# Mutating a nanobody against a PqqD family protein

The target is a PqqD family protein from a Planctomycetaceae bacterium, and the sequence used may be just one domain of it. Its binding site combines loop segments with neighboring helices. The binder is a nanobody of 117 residues. Nothing here has been made or tested, so structures and binding effects alike are predictions.

Target sequence: MSSATAAANASMVPSTQRPIPLERRNDLVVKRIEYKGISSYVIKDPVGLKYHRLQQEQYRTLELLDGVRSLDDIKTELQRLFPALHFTLPDVQHLITDFHNKGLV

Starting nanobody: QVQLQESGGGLVQPGGSLRLSCAASGSISRLDVMGWYRQAPGKQRELVAAIRRNGSTNYADSVKGRFTISRDNAKNTVYLQMNSLKPEDTAVYYCTALRLEKFEFYWGQGTQVTVSS

Here is the predicted structure of the unmutated complex.
């Protein structure tokens, strides 16, 4: 299967290390809410006229989507920011996909 | 299984315009994001513009108001209209595509854009 060799040459970086071509929308309005010692973020989508509520680690994931960071980069930074939580690559991927489906990225 | 073919690069004077095209072929269903990166010599790659399947867009601050990304879903082609070009826009421009299912990434070979008198 010679096509596999050509594909390997064209794809020299693992997919988890490739920059993700998604970025947080600049027109989102964000308000941080602290309630009973727990922080959450309300995101207003002015185009869709919708509100989304994110927990702190979810919001930080959204902010880390800058078109340069890879999946690995985001997981590494989340683990640094939230050392008491456990992040897997599938968890981060799922969250990014959810952001895309909601129109936040 | 997805091939991206760029065209439209070249040499242009400051203040001029160029239109880049990128045609996707192969297993092209459900490409969730298509877009353009650029890389100038000695600089990191930066996301210039991205467009999703539903038509929504993002732009780098440095190109906002001057560049327009658009997508023809019937032709699976993405375009970058670049107006009011500046020497700082000189770079190799790469077409990219992302299928979020299984996080599959695709890159074109790049096309050179040079803005110089």
């Amino acid at each position: 299967m010679s096509s596999a060799t050509a594909a390997a040459n064209a794809s020299m970086v693992p997919s988890t290390q490739r920059p993700i071509p998604l970025e947080r929308r600049n027109d989102l309005v964000v308000k941080r809410i602290e309630y009973k010692g727990i922080s959450s973020y309300v995101i207003k989508d002015p185009v869709g006229l919708k509100y989304h509520r994110l927990q702190q680690e979810q919001y930080r994931t959204l902010e880390l989507l800058d078109g340069v960071r890879s999946l690995d980069d985001i997981k590494t930074e989340l683990q640094r920011l939230f050392p008491a939580l456990h992040f897997t690559l599938p968890d981060v991927q799922h969250l990014i996909t959810d952001f895309h489906n909601k129109g936040l990225v | 299984q997805v091939q991206l073919q760029e065209s439209g690069g070249g040499l242009v004077q400051p203040g001029g315009s160029l239109r880049l095209s990128c045609a996707a072929s192969g297993s092209i269903s459900r490409l969730d994001v298509m877009g353009w990166y650029r890389q100038a010599p000695g600089k990191q790659r930066e996301l210039v513009a991205a467009i999703r399947r539903n038509g929504s867009t993002n732009y780098a601050d440095s190109v906002k108001g001057r560049f327009t990304i658009s997508r023809d879903n019937a032709k699976n082609t993405v375009y970058l209209q670049m107006n009011s070009l500046k020497p700082e826009d000189t770079a190799v421009y790469y077409c990219t595509a992302l299928r979020l299912e299984k996080f599959e990434f695709y890159w074109g070979q790049g096309t050179q854009v040079t803005v110089s008198s």

Numbering is sequential along each chain, with no antibody scheme applied. In the starting model, the binder's V33, Y37, L47, L98, F105 and W107 gather around the target loop containing P19, P21 and L22. Binder F103 and L100 meet the target's helices, while R52 and N58 hydrogen-bond to the backbone of target V105 and E23, respectively.

Each variant is built on, and compared with, the best design so far, called the baseline. Mutations always refer to the binder.

## 1. V33T+T96M+F105G

Looking at V33T+T96M+F105G, the predicted binding verdict is strongly unfavorable. In the baseline, V33 in CDR1 rests against target P21 and L22. In CDR3, T96 grazes target P21, and F105 covers target S15, R18, I20 and P21. The variant cannot be placed reliably on the target. Removing a ring and adding a hydroxyl beside this nonpolar patch could both cost packing, but their effects cannot be separated.

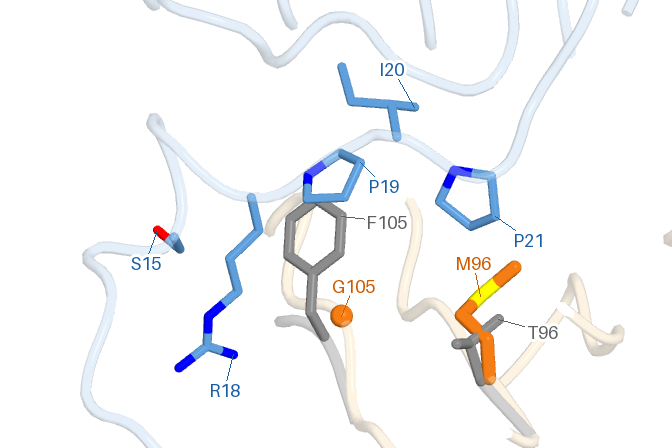
F105G and T96M, laid onto the earlier design's pose near target R18, I20 and P21, with old side chains gray, new ones orange and target residues blue. Each close-up shows one of several predicted models, with close polar atoms joined by dashes; the text goes by what most predictions agree on, which may be fewer bonds.

## 2. T96V+L98Y+F103L

T96V+L98Y+F103L is predicted to render the binder far less potent at binding the target. Among these CDR3 residues, T96 and L98 lie by target P21, while F103 nestles against target I20, L71, Q93 and I96. No dependable pose emerges. Tyrosine may crowd the proline, or leucine may underfill the space that F103 occupies.

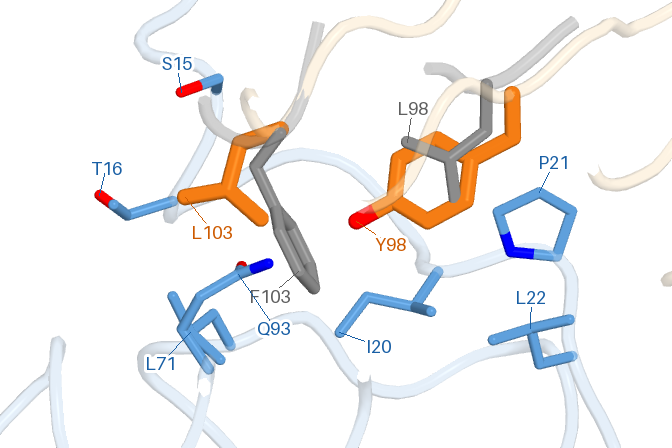
F103L and L98Y with target I20, P21, L22, L71 and Q93.

## 3. R52F+F103Y+F105Y

Where R52F+F103Y+F105Y is made, the binder's predicted affinity drops sharply, and its position on the target becomes uncertain. Phenylalanine in CDR2 cannot supply the side-chain hydrogen bond that R52 offers the backbone of target V105. Each tyrosine also brings a hydroxyl to a largely nonpolar contact, which can be costly without a bonding partner. Any of these could contribute.

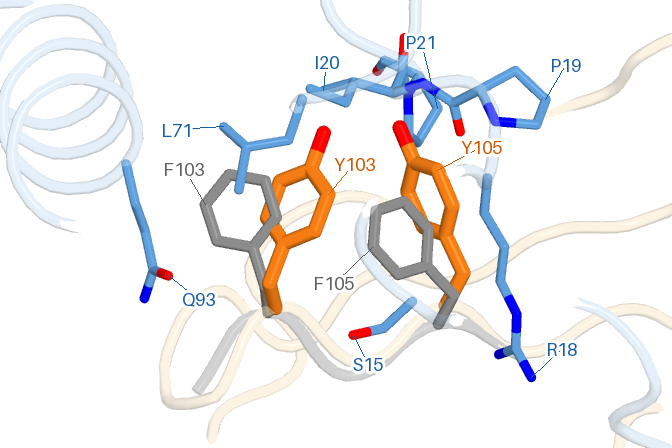
F103Y and F105Y, laid onto the earlier design's pose near target I20, P21, L71 and Q93.

## 4. T96Q+L98G+F105Y

Versus the baseline, T96Q+L98G+F105Y is expected to bind much worse. All three original residues touch target P21, although T96 only lightly. The variant has no trustworthy pose. Deleting the leucine side chain while adding polar groups plausibly spoils the nonpolar surface around that proline.

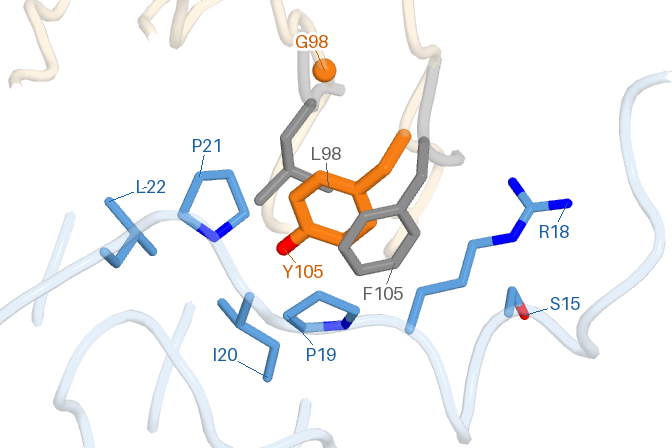
F105Y and L98G, laid onto the earlier design's pose near target I20, P21 and L22.

## 5. F103L

Binding-wise, the F103L variant is predicted to be impaired. This mutation alone leaves the pose uncertain. Leucine remains hydrophobic, but it is smaller than phenylalanine and has no flat face. The patch formed by target I20, L71, Q93 and I96 therefore seems to need the right size and shape as well as a nonpolar partner.

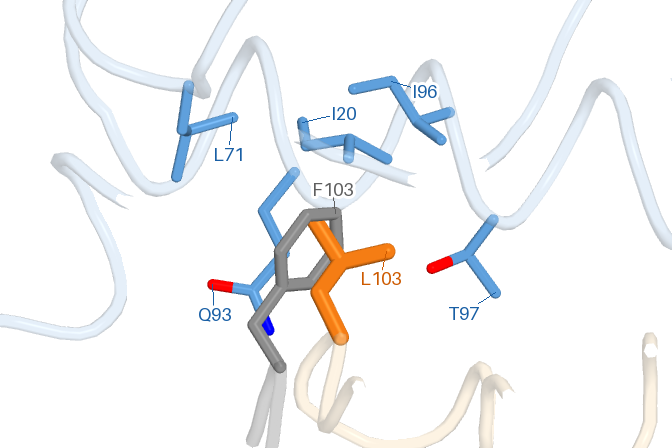
F103L with target I20, L71, Q93, I96 and T97.

## 6. R52M

The R52M variant shows essentially unchanged binding in the model. The arginine's hydrogen bond and packing with target V105 disappear, and methionine leans against target L22 instead. Either the new contact compensates or the old ones contribute little. The baseline keeps R52.

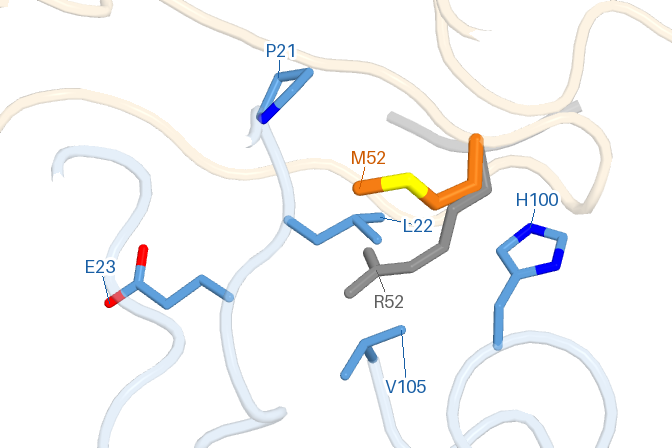
R52M with target L22, E23, H100 and V105.

## 7. N58D+L100Y+F103Y

Looking at N58D+L100Y+F103Y, the computed verdict is heavily unfavorable, and no reliable complex forms. In the baseline, N58 in CDR2 bonds to the backbone of target E23, and L100 in CDR3 lies against target H100. Aspartate would put a negative charge near the glutamate, and both tyrosines would need extra room against the helices. Repulsion and crowding are each possible explanations.

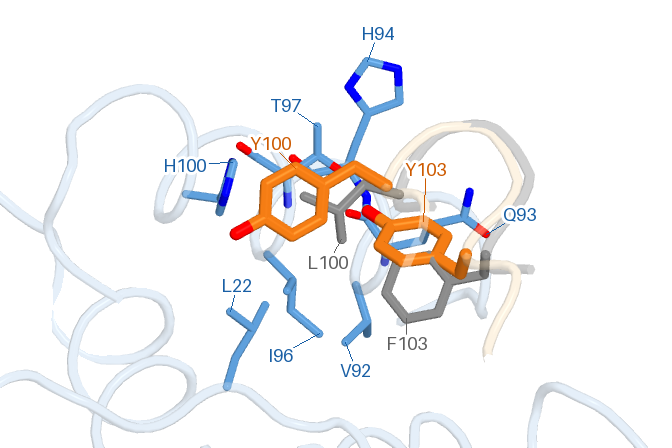
F103Y and L100Y, laid onto the earlier design's pose near target Q93, I96, T97 and H100.

## 8. F105Q

F105Q renders the binder more potent at binding the target, according to the prediction. The ring's packing along the target loop gives way to hydrogen bonds from glutamine to the backbone of target S15 and R18. The existing bond from the binder's backbone to target R18 survives. Elsewhere, binder L100 gains contact with target T97, and binder D32 loses touch with target H100.

An exposed loop offers backbone groups that an amide can pair with, which may explain the gain. F105Q joins the baseline.

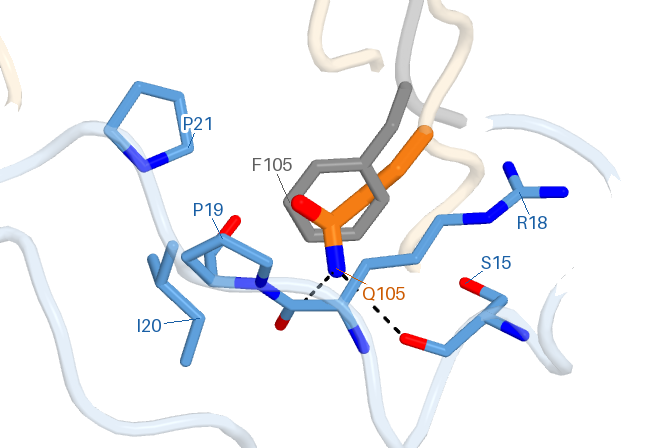
F105Q with target S15, R18, P19, I20 and P21.

## 9. E101R

Where E101R is made, predicted affinity is preserved. Neither glutamate nor arginine at this CDR3 position holds a steady contact with the target, which probably explains why reversing the charge matters so little. Binder N58 picks up a hydrogen bond to target E23 without evident benefit. The baseline stays as it is.

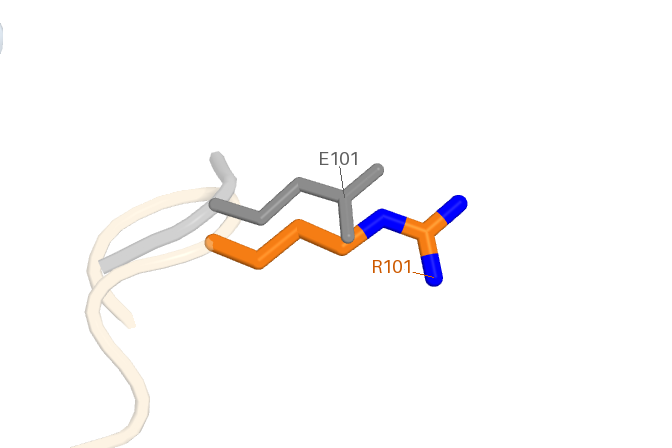
E101R, with no target residue close enough to be drawn.

## 10. L98F

Versus the baseline, L98F is predicted to bind far worse. L98 fits against target P21 and L22, and with phenylalanine there the binder no longer settles into a credible pose. Both side chains are hydrophobic, so the likely problem is a rigid, wider ring in a space suited to leucine.

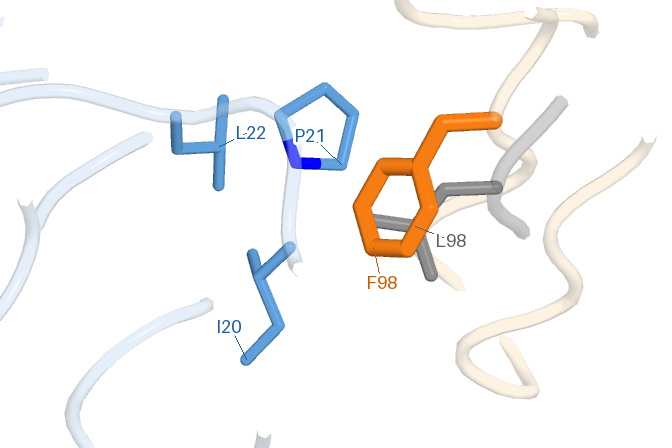
L98F with target I20, P21 and L22.

## 11. R30S

Binding-wise, the R30S variant is unchanged in the model. This CDR1 position makes no lasting contact with the target as either arginine or serine, so there is apparently little to gain or lose. The mutation is not carried forward.

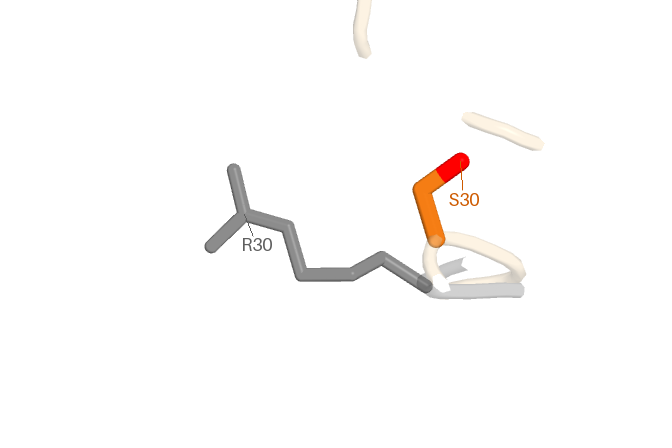
R30S, with no target residue near enough to appear.

## 12. R30S+N54D+E101R

The R30S+N54D+E101R variant shows greatly reduced predicted binding and has no dependable pose. None of the original residues, including N54 in CDR2, steadily touches the target, so the contacts do not explain the loss. R30S and E101R are each neutral alone, but that does not convict N54D, because the combination itself may be responsible.

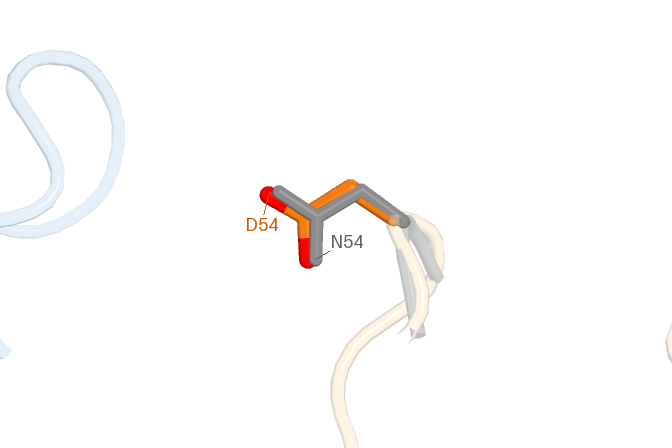
N54D, laid onto the earlier design's pose, with no target residue within drawing range.

## 13. R53S+E101R+K102P

Looking at R53S+E101R+K102P, the predicted verdict is favorable. Positions 53 in CDR2 and 101 in CDR3 stay clear of the target, and proline gives up the faint contact of K102 with target Q93. Binder Q105 trades its bond to the backbone of target S15 for one to P19, and binder F103 loses contact with target I20.

These shifts do not clearly account for the gain. Proline may stiffen CDR3 next to F103, though its effect is not isolated. All three mutations enter the baseline.

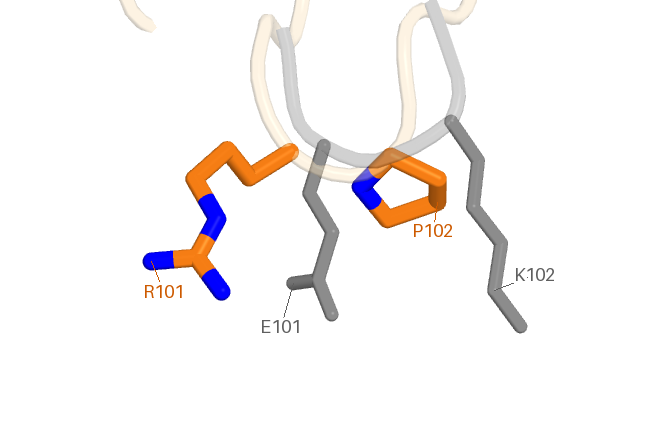
E101R and K102P, with no target residue close enough to be shown.

## 14. N58G+F103G+Y106W

N58G+F103G+Y106W is expected to render the binder much less potent, and its placement becomes unreliable. In this baseline, N58 only brushes target E23, and Y106 in CDR3 only brushes target R18. F103, however, sits firmly against target L71, Q93 and I96. Losing that ring is the leading suspect, since even leucine is a poor substitute, but the other mutations may contribute.

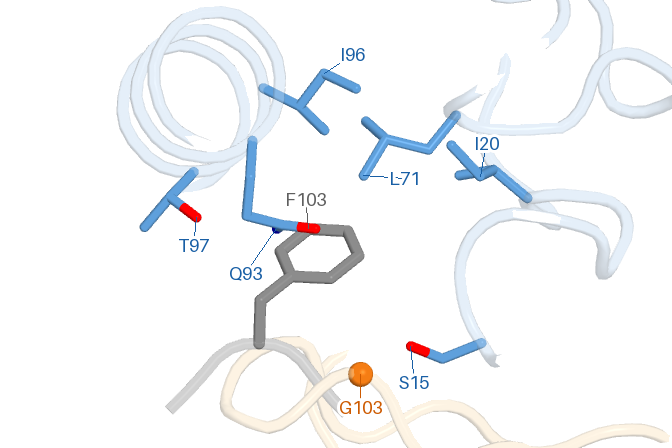
F103G with target I20, L71, Q93 and I96.

## 15. S53R+R101S+Q105H

Where S53R+R101S+Q105H is made, computed affinity slips. Positions 53 and 101 still have no steady target contact. Histidine keeps the packing against target R18, the binder's backbone bond to it and the bond to the backbone of target P19. It adds contact with target P21 but loses the glutamine's bond to the backbone of target R18. That trade may be unfavorable, or the other mutations may act indirectly.

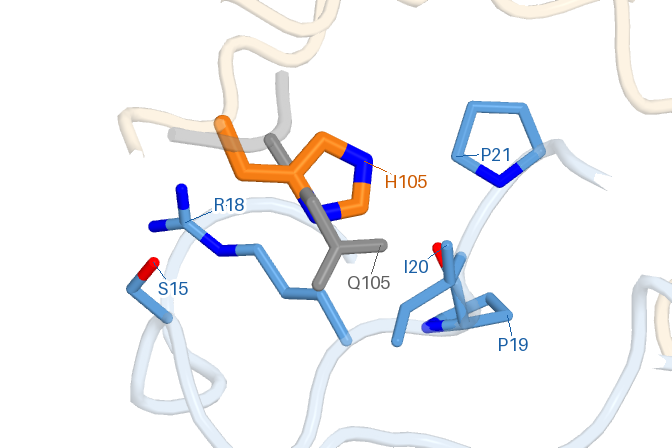
Q105H with target R18, P19, I20 and P21.

## 16. N54D+S56I+Q105L

Versus the baseline, N54D+S56I+Q105L is predicted to bind better. CDR2 positions 54 and 56 lack steady target contacts before and after. L105 gives up the hydrogen bonds of Q105 and lies against target R18, I20 and P21. Meanwhile, binder R52 gains packing against target H100 and a bond to its backbone, and binder N58 bonds to target E23.

Leucine may fit the loop's nonpolar side chains well, but the CDR2 mutations could share the credit. All three are carried forward, so N54D is evidently tolerated in this setting.

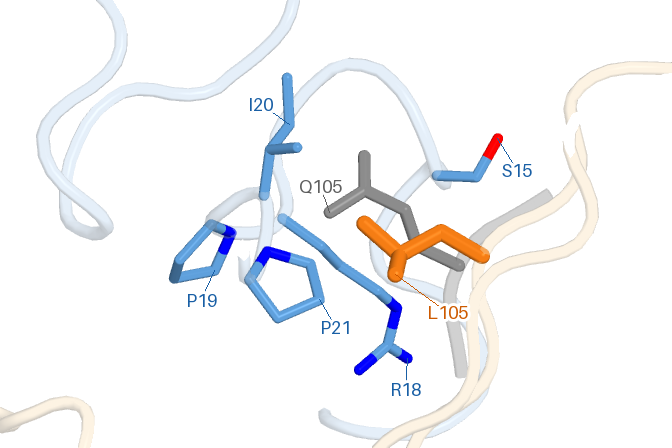
Q105L with target R18, P19, I20 and P21.

## 17. L31M+N58G+P102G

Binding-wise, the L31M+N58G+P102G variant is severely impaired in the prediction. Position 31 in CDR1 stays out of contact, G58 loses the hydrogen bond to target E23, and G102 just grazes target Q93. Target I20 now touches binder F103 instead of L105. The lost bond may matter, and so may the flexibility that glycine brings to each loop, especially where it replaces proline.

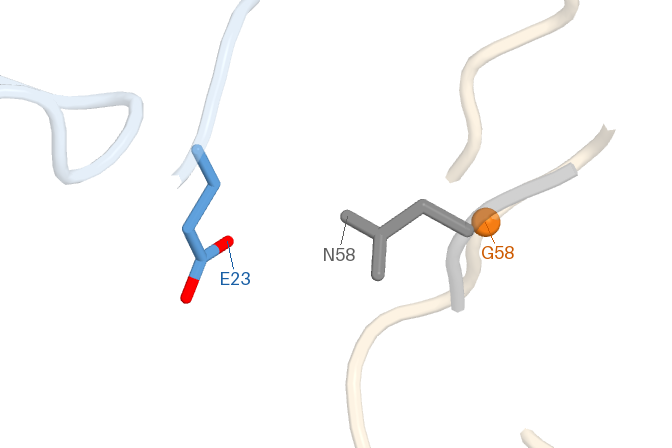
N58G with target E23.

## 18. L98G+L100I+L105F

The L98G+L100I+L105F variant shows much weaker modelled binding and adopts a different pose. In the baseline, L98 meets target L22, L100 meets target T97 and H100, and L105 meets target R18, I20 and P21. Now G98 has no steady partner, and I100 lies against target L85, F87 and D91. F105 touches target L85 and bonds through its backbone to target Q55. Altering these leucines together seems to undo the original fit, and the new contacts do not make up for it.

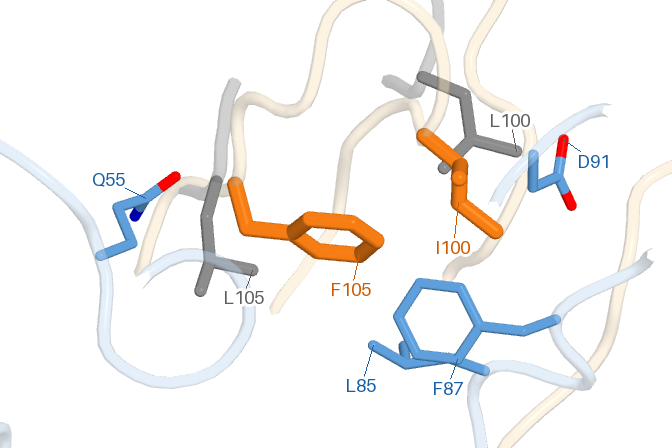
L105F and L100I, with the old binder laid onto the new pose near target Q55, L85, F87 and D91.

## 19. R52D

Looking at R52D, the predicted verdict is neutral. R52 bonds to the backbone of target H100 and V105, and also bonds to and rests against the histidine itself. Aspartate barely reaches H100, while binder F103 regains target I20. Together with R52M, this suggests that the arginine's contacts add little overall, however convincing they look. The baseline is retained.

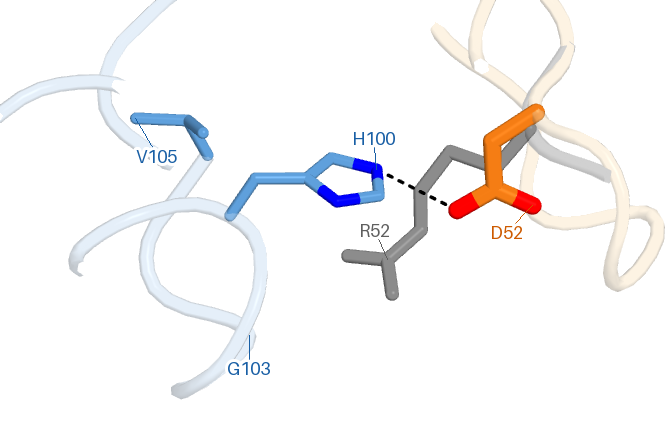
R52D with target H100, G103 and V105.

## The resulting design

The best design is variant 16, which differs from the start by R53S+N54D+S56I+E101R+K102P+F105L. It is predicted to bind far better than the starting nanobody, and its interface is modelled with confidence.

Final nanobody: QVQLQESGGGLVQPGGSLRLSCAASGSISRLDVMGWYRQAPGKQRELVAAIRSDGITNYADSVKGRFTISRDNAKNTVYLQMNSLKPEDTAVYYCTALRLRPFELYWGQGTQVTVSS

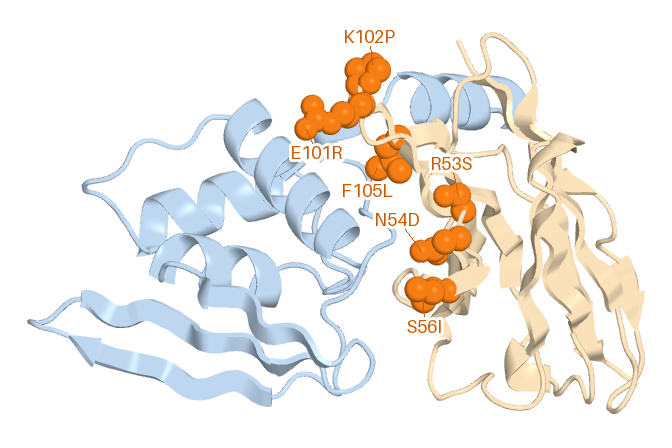
The whole final complex, with the target pale blue, the binder pale orange and side chains that differ from the start as orange spheres.

## What this target wants from a binder

The predictions favor a closely fitted, largely nonpolar surface around the target loop from R18 to L22. Binder V33, T96, L98 and L105 supply it together with framework residues Y37, R45, L47 and W107. Y37 also bonds to the backbone of target I20 and G67, although these framework positions are never varied. Position 98 favors leucine over a bulky ring. Position 105 needs no aromatic side chain: glutamine, which bonds to the loop's backbone, outperforms phenylalanine, and leucine appears in the best combination.

Against the helices, the models favor phenylalanine at binder position 103, facing target L71, Q93 and I96. They also support keeping L100 beside target T97 and H100, N58 beside target E23, and P102 within CDR3, though these are only changed alongside other positions. Position 52 accepts methionine or aspartate with little predicted effect.

The changes to avoid are shrinking F103, enlarging L98 and, on less direct evidence, introducing glycine or tyrosine at the contact positions. Combinations away from the interface also need checking, since they can move predicted binding in either direction.